# Replacement series for a nanobody directed at LuxU

The target was the Vibrio phosphorelay protein LuxU.

Target sequence: MKAVVNTDKIDELSRDIGEENLPMLFSIFIGELVDYAEALANGPTEQSEAEEQLKAISHSLKSSAASFGAERLCEFATRLDARYKTGEPINTDENRETMITCLHITKDEFIKLTE

Starting nanobody, numbered sequentially along the chain: EVQLVESGGRLVRTGGSLRLSCAASGLSPNPGIMSWFRQAPGKEREVVADILEVDDETWHADFVKGRFTISRDNAKNTVYLQMNSLKPEDTAVYYCARYETRRGRYQVHWGQGTQVTVSS

Folding the sequences together gives this model.
């Protein structure tokens, strides 16, 4: 099966850290995805706190998703982070639920890679 | 109840074009992600293209980039796959899928599939 994952990035990661360390890094990334999805689903109801949460998660995912070649997740996180920096409020039901969906799709793809 | 119904699959000659449609009903109002997958005989199901409902951003698998285009009619809850320059290797059952999260609950819905056959 071909996952929505940039394998050139996975190859770079393998060269940088050694192939034997990939399963541990995938497990850490999967855990990050699960934690973020749960945090967004159960997050603060106060608008300013929810806004800061979504911004922080989006900013973090730009780097981590890019490193693992999770391009769809990386592109969406990058767009939210950029919109926030221009002063646009990003915490909407639409954006939160889209991020949660992207996190789950990516998690499922990486679980398959570890099998 | 979410339902996805694919249509438009048929026999076409190599080099031909075909447009697949996926009509969605029973959707929650929150945006999701619509996808086309395909499964060739003896192979695993693979993603062909995605579209994000929130902003219509699209992604296409490398093996179809430049030949297939995903698009959406927001008002009709319909997603399309325009398939050009068809090859025998594109012969597969094509499936529509919708990923959504509703009140923190992630779900995936699948259509029944439509057969595309490309003859030499």

All structures and outcomes below were computed, and none was measured experimentally.

## 1. T101->V

Binder T101, in CDR3, lay against target E97 and I100 and hydrogen-bonded to target T101 through both side chain and backbone. The bottom line on T101->V was much poorer predicted binding, so the starting nanobody remained the incumbent. The design could not be placed reliably on the target. Valine resembles threonine in shape but lacks its hydroxyl, suggesting that this group mattered.

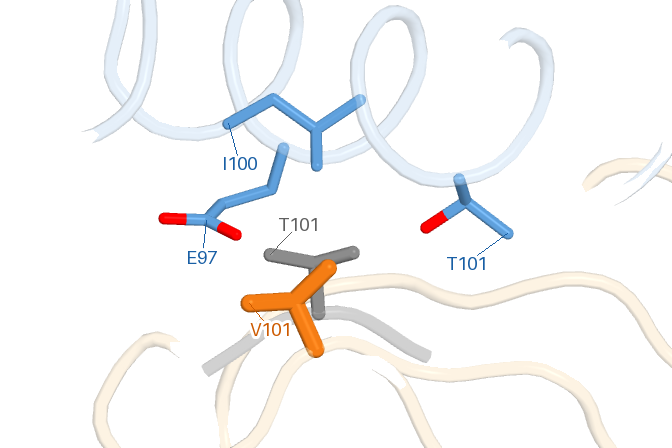
T101->V near target E97, I100 and T101, with the old side chain gray, the new one orange and target residues blue. Dashes in these pictures mark polar contacts in a single prediction; a bond that most other predictions lack is treated as absent in the text.

## 2. D50->R

Binder D50, in CDR2, rested against target R72 and formed a salt bridge with it. Predicted affinity for D50->R was classed as severely compromised. No dependable binding geometry emerged, probably because an attractive charge pair had become a repulsive one.

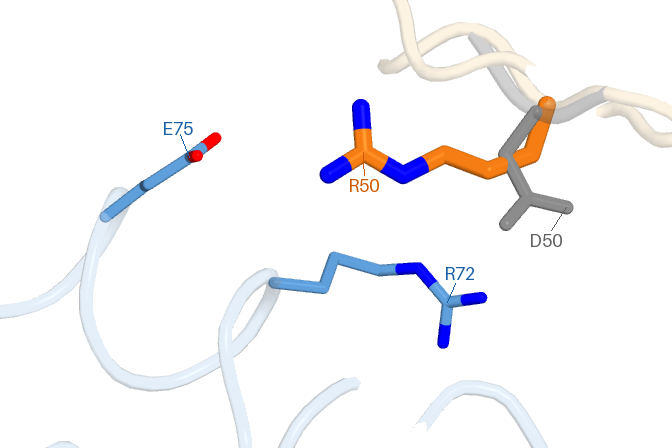
D50->R superimposed on the incumbent's pose, beside target R72 and E75.

## 3. E100->V

Binder E100, in CDR3, only grazed target T101. When E100->V was introduced, predicted affinity rose, and this design became the incumbent. Valine made equally little contact, so the contacts did not explain the gain. Removing a carboxylate may have benefited the loop itself.

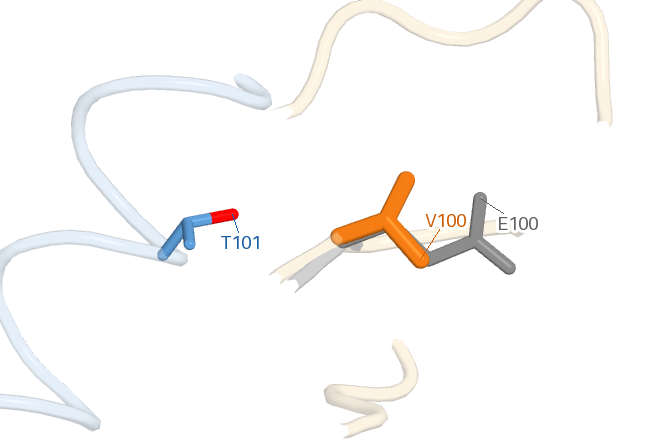
E100->V beside target T101.

## 4. Y106->L

Binder Y106, in CDR3, lay across target T101, H104 and I105. The Y106->L design was expected to bind about as tightly as the incumbent and was not retained. Leucine still reached target H104 and I105, while contacts shifted elsewhere, including new ones from the framework to target K2. A smaller hydrophobic residue apparently sufficed here.

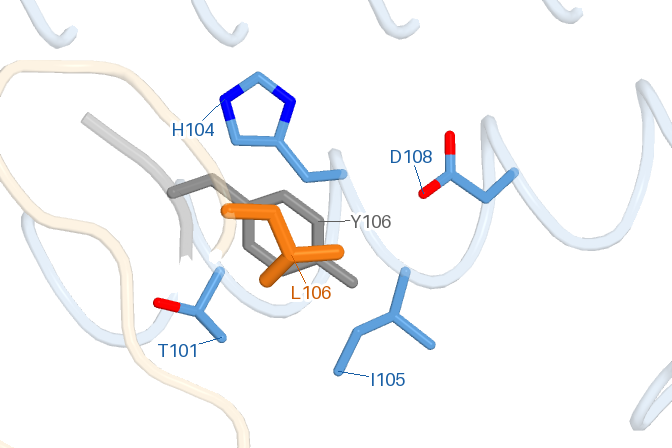
Y106->L with target T101, H104, I105 and D108.

## 5. T101->S

In the incumbent, binder T101 touched target E97 and I100 and hydrogen-bonded to target T101. Computationally, the design carrying T101->S bound comparably to the incumbent, which stayed in place. Serine lost the contact with target E97 but kept I100 and most of the hydrogen bonding. Set beside the valine result, this suggested that the hydroxyl mattered more than the methyl group.

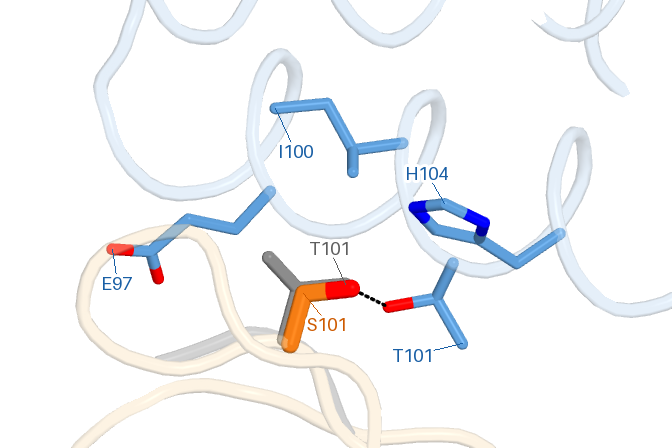
T101->S with target E97, I100, T101 and H104.

## 6. T101->I

The same binder threonine, hydrogen-bonded to target T101, was replaced with isoleucine. The verdict on T101->I was far poorer predicted binding. The design had no reliable placement on the target. Like valine, isoleucine offers no hydroxyl, the likely shared cause, and its extra bulk may have added crowding.

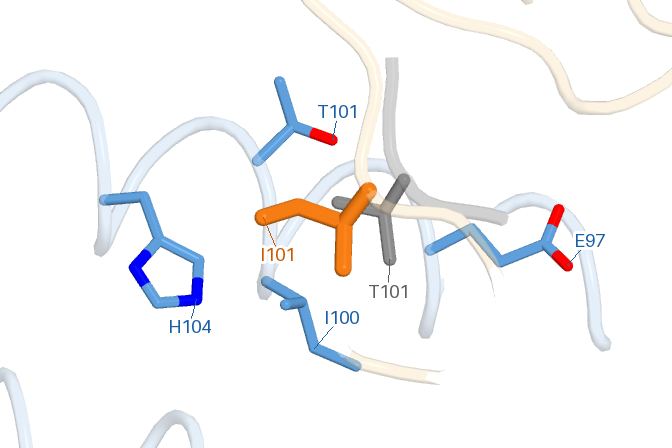
T101->I superimposed on the incumbent's pose, with target E97, I100, T101 and H104.

## 7. D50->L

Binder D50 formed a salt bridge with target R72 in the incumbent. Modelled affinity for D50->L was heavily compromised. Leucine scarcely reached target V4 and R72, and binder W59 lost its hydrogen bond to target E71. Since leucine is neutral, losing the charge pair appeared costly even without added repulsion.

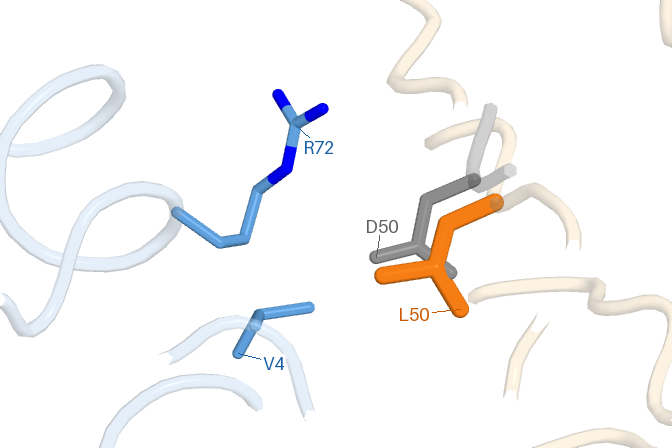
D50->L with target V4 and R72.

## 8. Y99->G

Binder Y99, in CDR3, leaned on target I105. With Y99->G in the binder, predicted affinity fell sharply. Glycine only brushed target T101, and binder F37 lost its contact with target M1, as did binder W59 its hydrogen bond to target E71. The ring probably both covered a hydrophobic patch and steadied its neighbours, which flexible glycine could not do.

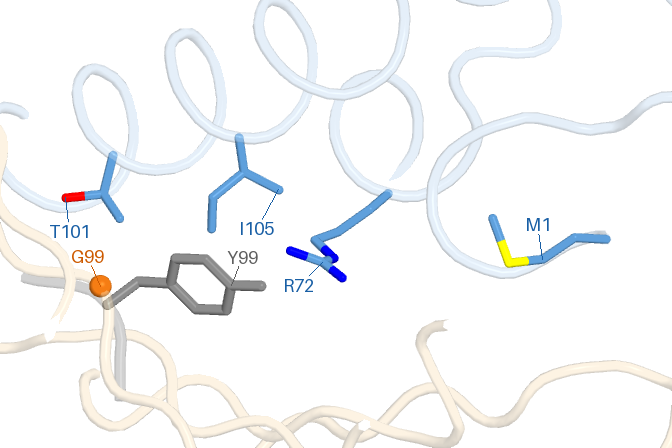
Y99->G with target M1, R72, T101 and I105.

## 9. E57->G

Binder E57, in CDR2, touched target R79, although the salt bridge seen in the starting complex was absent in the incumbent. The E57->G design was expected to bind more tightly and became the incumbent, with E100->V retained. Glycine made almost no contact with target R79, but binder E44 and R45 gained hydrogen bonds to the backbone of target M1 and K2, respectively. The benefit may have been indirect, with the nanobody settling better against the target's N-terminus.

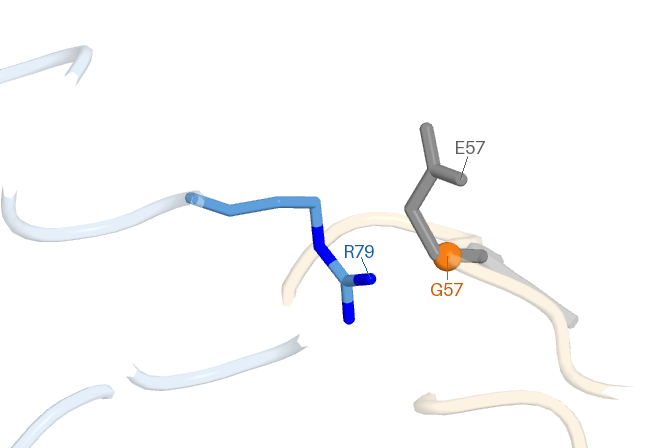
E57->G beside target R79.

## 10. V108->E

Binder V108, in CDR3, had no persistent contact with the target. In the calculations, the design carrying V108->E bound comparably to the incumbent and was set aside. Glutamate sat near the like-charged target D108, and binder R45 lost contact with target M1. Solvent may have screened the repulsion at this peripheral position.

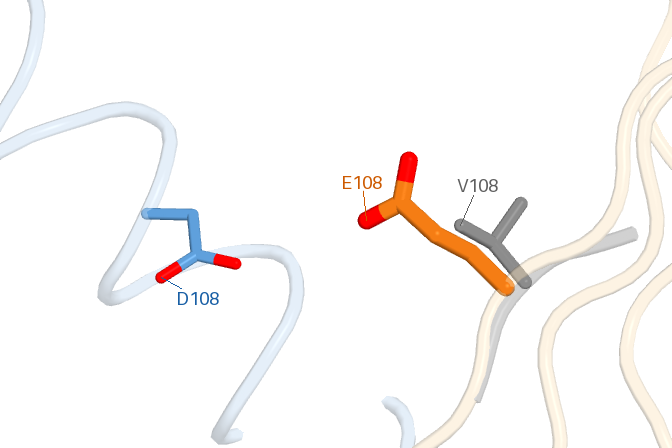
V108->E beside target D108.

## 11. P31->Y

Binder P31, in CDR1, rested on target E94. On balance, P31->Y left predicted binding essentially unaffected, and proline was kept. Tyrosine touched the same residue, while binder E44 lost its hydrogen bond to target M1. The larger ring apparently found no additional partner.

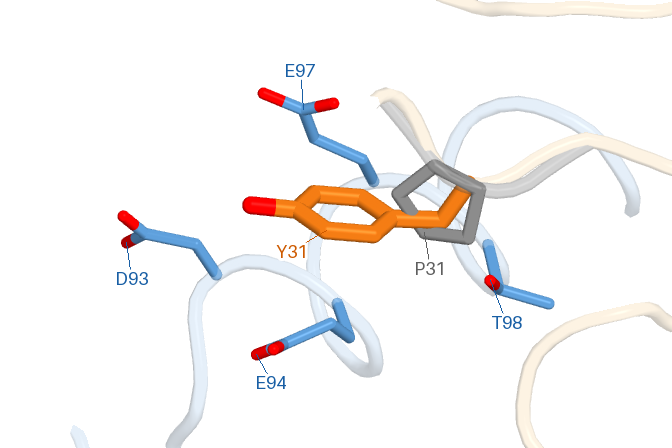
P31->Y with target D93, E94, E97 and T98.

## 12. P31->T

Threonine was placed at binder P31, which touched target E94. Predicted affinity for P31->T was classed as about unaltered, and the incumbent stood. Threonine reached both target E94 and E97, but binder N30 lost its hydrogen bond to the latter. These changes may have offset each other.

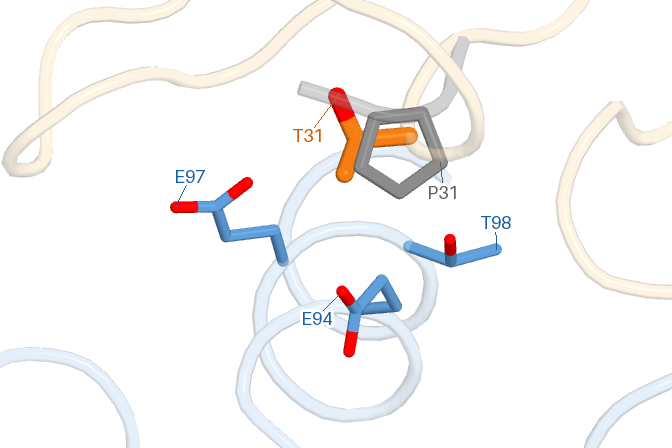
P31->T with target E94, E97 and T98.

## 13. P31->R

Arginine replaced binder P31, next to the acidic target E94. When P31->R was introduced, predicted affinity held, and the incumbent was kept. Arginine formed salt bridges with target E94 and E97, while hydrogen bonds from binder N30 and E44 disappeared. Those losses, or competition from water, may explain why the new charge pairs brought no net gain.

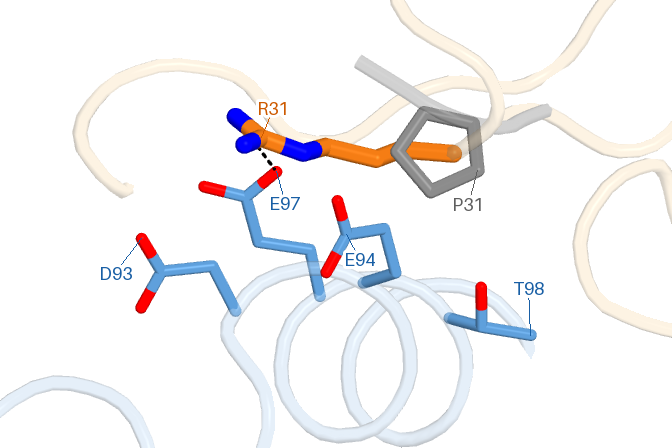
P31->R with target D93, E94, E97 and T98.

## 14. D55->P

Binder D55, in CDR2, formed a salt bridge with target R79. The D55->P design was expected to bind far more weakly than the incumbent. Proline touched target R83 instead, and neighbouring contacts rearranged, with binder V54 leaving target F76. The lost charge and proline's backbone restriction could both have contributed, and this design did not separate them.

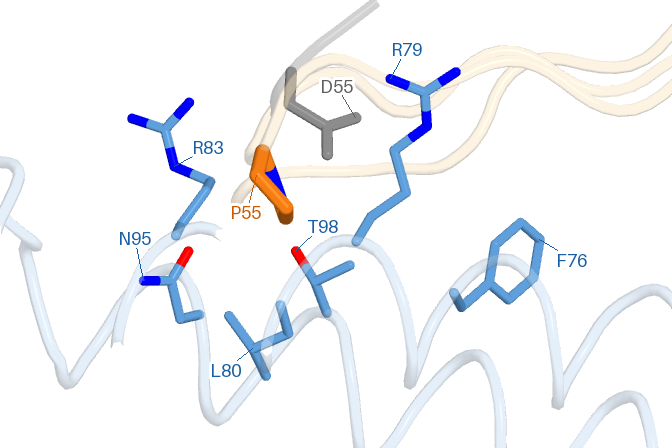
D55->P with target F76, R79, L80, R83, N95 and T98.

## 15. L52->E

Binder L52, in CDR2, nestled against target F76 and T98. Computationally, the design carrying L52->E bound less favorably than the incumbent. Glutamate kept contact with target F76 and gained a salt bridge to R79, but no longer touched T98. The cost of placing a carboxylate on a largely nonpolar patch probably outweighed the new pairing.

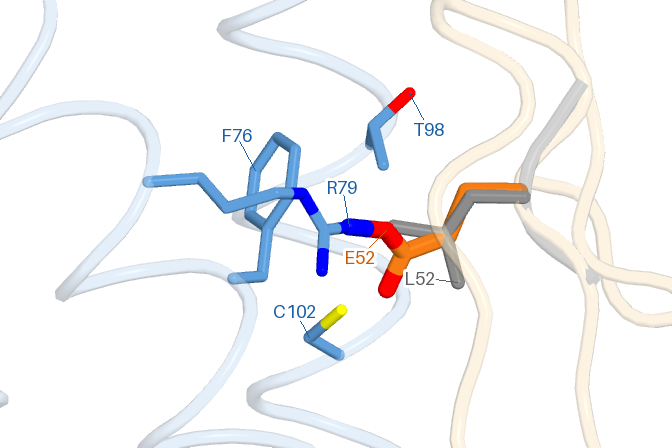
L52->E with target F76, R79, T98 and C102.

## 16. D50->S

Binder D50, the salt-bridge partner of target R72, was shortened to serine. The net result of D50->S was much poorer predicted binding. Serine hydrogen-bonded to target R72, and binder E44 lost its hydrogen bond to target M1. Together with the arginine and leucine designs, this implied that the position needed negative charge and that polarity alone was insufficient.

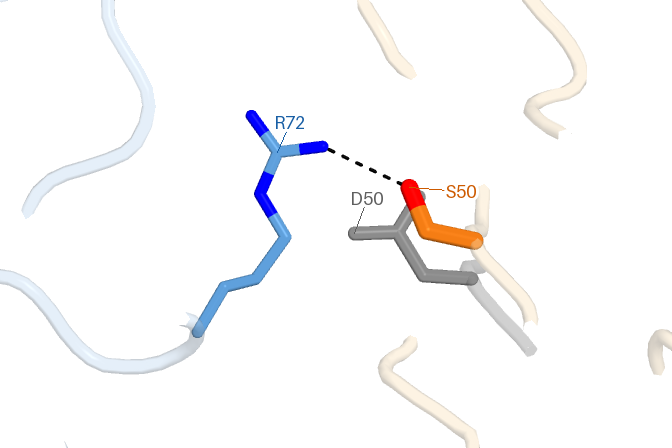
D50->S beside target R72.

## 17. L52->F

Binder L52, in contact with target F76 and T98, was replaced with phenylalanine. Predicted affinity for L52->F was classed as improved, making this design the incumbent. The ring kept both contacts and extended to target C102, while binder I33, V47 and W59 gained contacts with target T98, R72 and E71, respectively. A larger nonpolar side chain probably filled the patch more completely, consistent with the loss seen for glutamate.

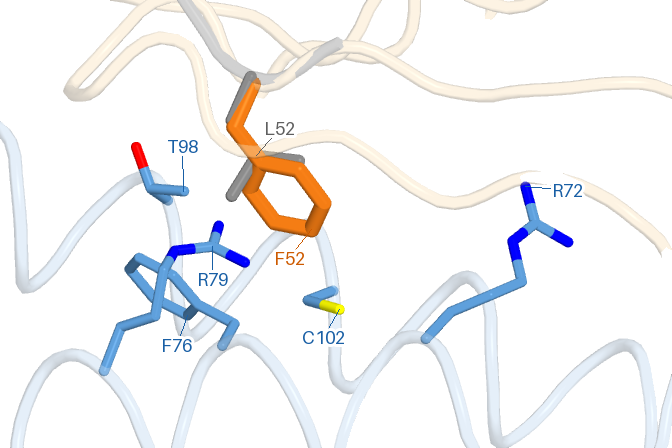
L52->F with target R72, F76, R79, T98 and C102.

## Final design and target preferences

The best design combined E100->V, E57->G and L52->F. It was predicted to bind far better than the starting nanobody, and its interface was modelled with confidence.

Final sequence: EVQLVESGGRLVRTGGSLRLSCAASGLSPNPGIMSWFRQAPGKEREVVADIFEVDDGTWHADFVKGRFTISRDNAKNTVYLQMNSLKPEDTAVYYCARYVTRRGRYQVHWGQGTQVTVSS

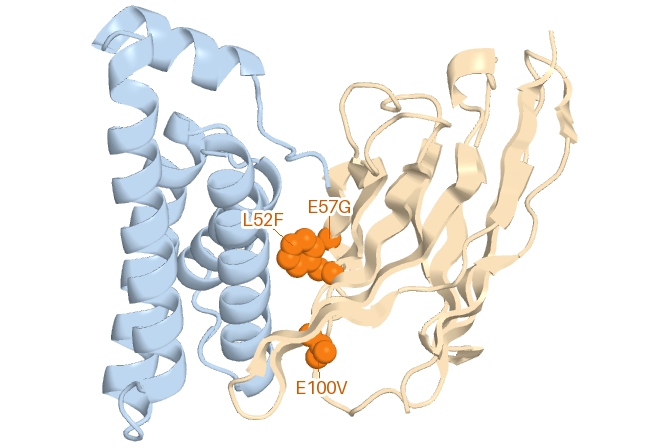
The final complex, with the target pale blue, the binder pale orange and side chains differing from the start shown as orange spheres.

The predictions favored a binder that met the target's helical face with matched charges and hydrophobic cover. Binder position 50 called for an acidic residue opposite target R72, and aspartate at 55, opposite target R79, was much preferred to proline. Binder position 52 did best with an aromatic ring against target F76, T98 and C102. In CDR3, the predictions favored keeping Y99 over target I105 and a small hydroxyl-bearing residue, threonine or serine, at 101 to hydrogen-bond with target T101.

Glycine at binder position 57 and valine at 100 were preferred to glutamate despite making little contact, whereas positions 31, 106 and 108 tolerated the replacements tried without benefit. The predictions argued against neutralizing or reversing the charge at binder position 50, placing a carboxylate at 52 or proline at 55, removing the side chain at 99, and losing the hydroxyl at 101.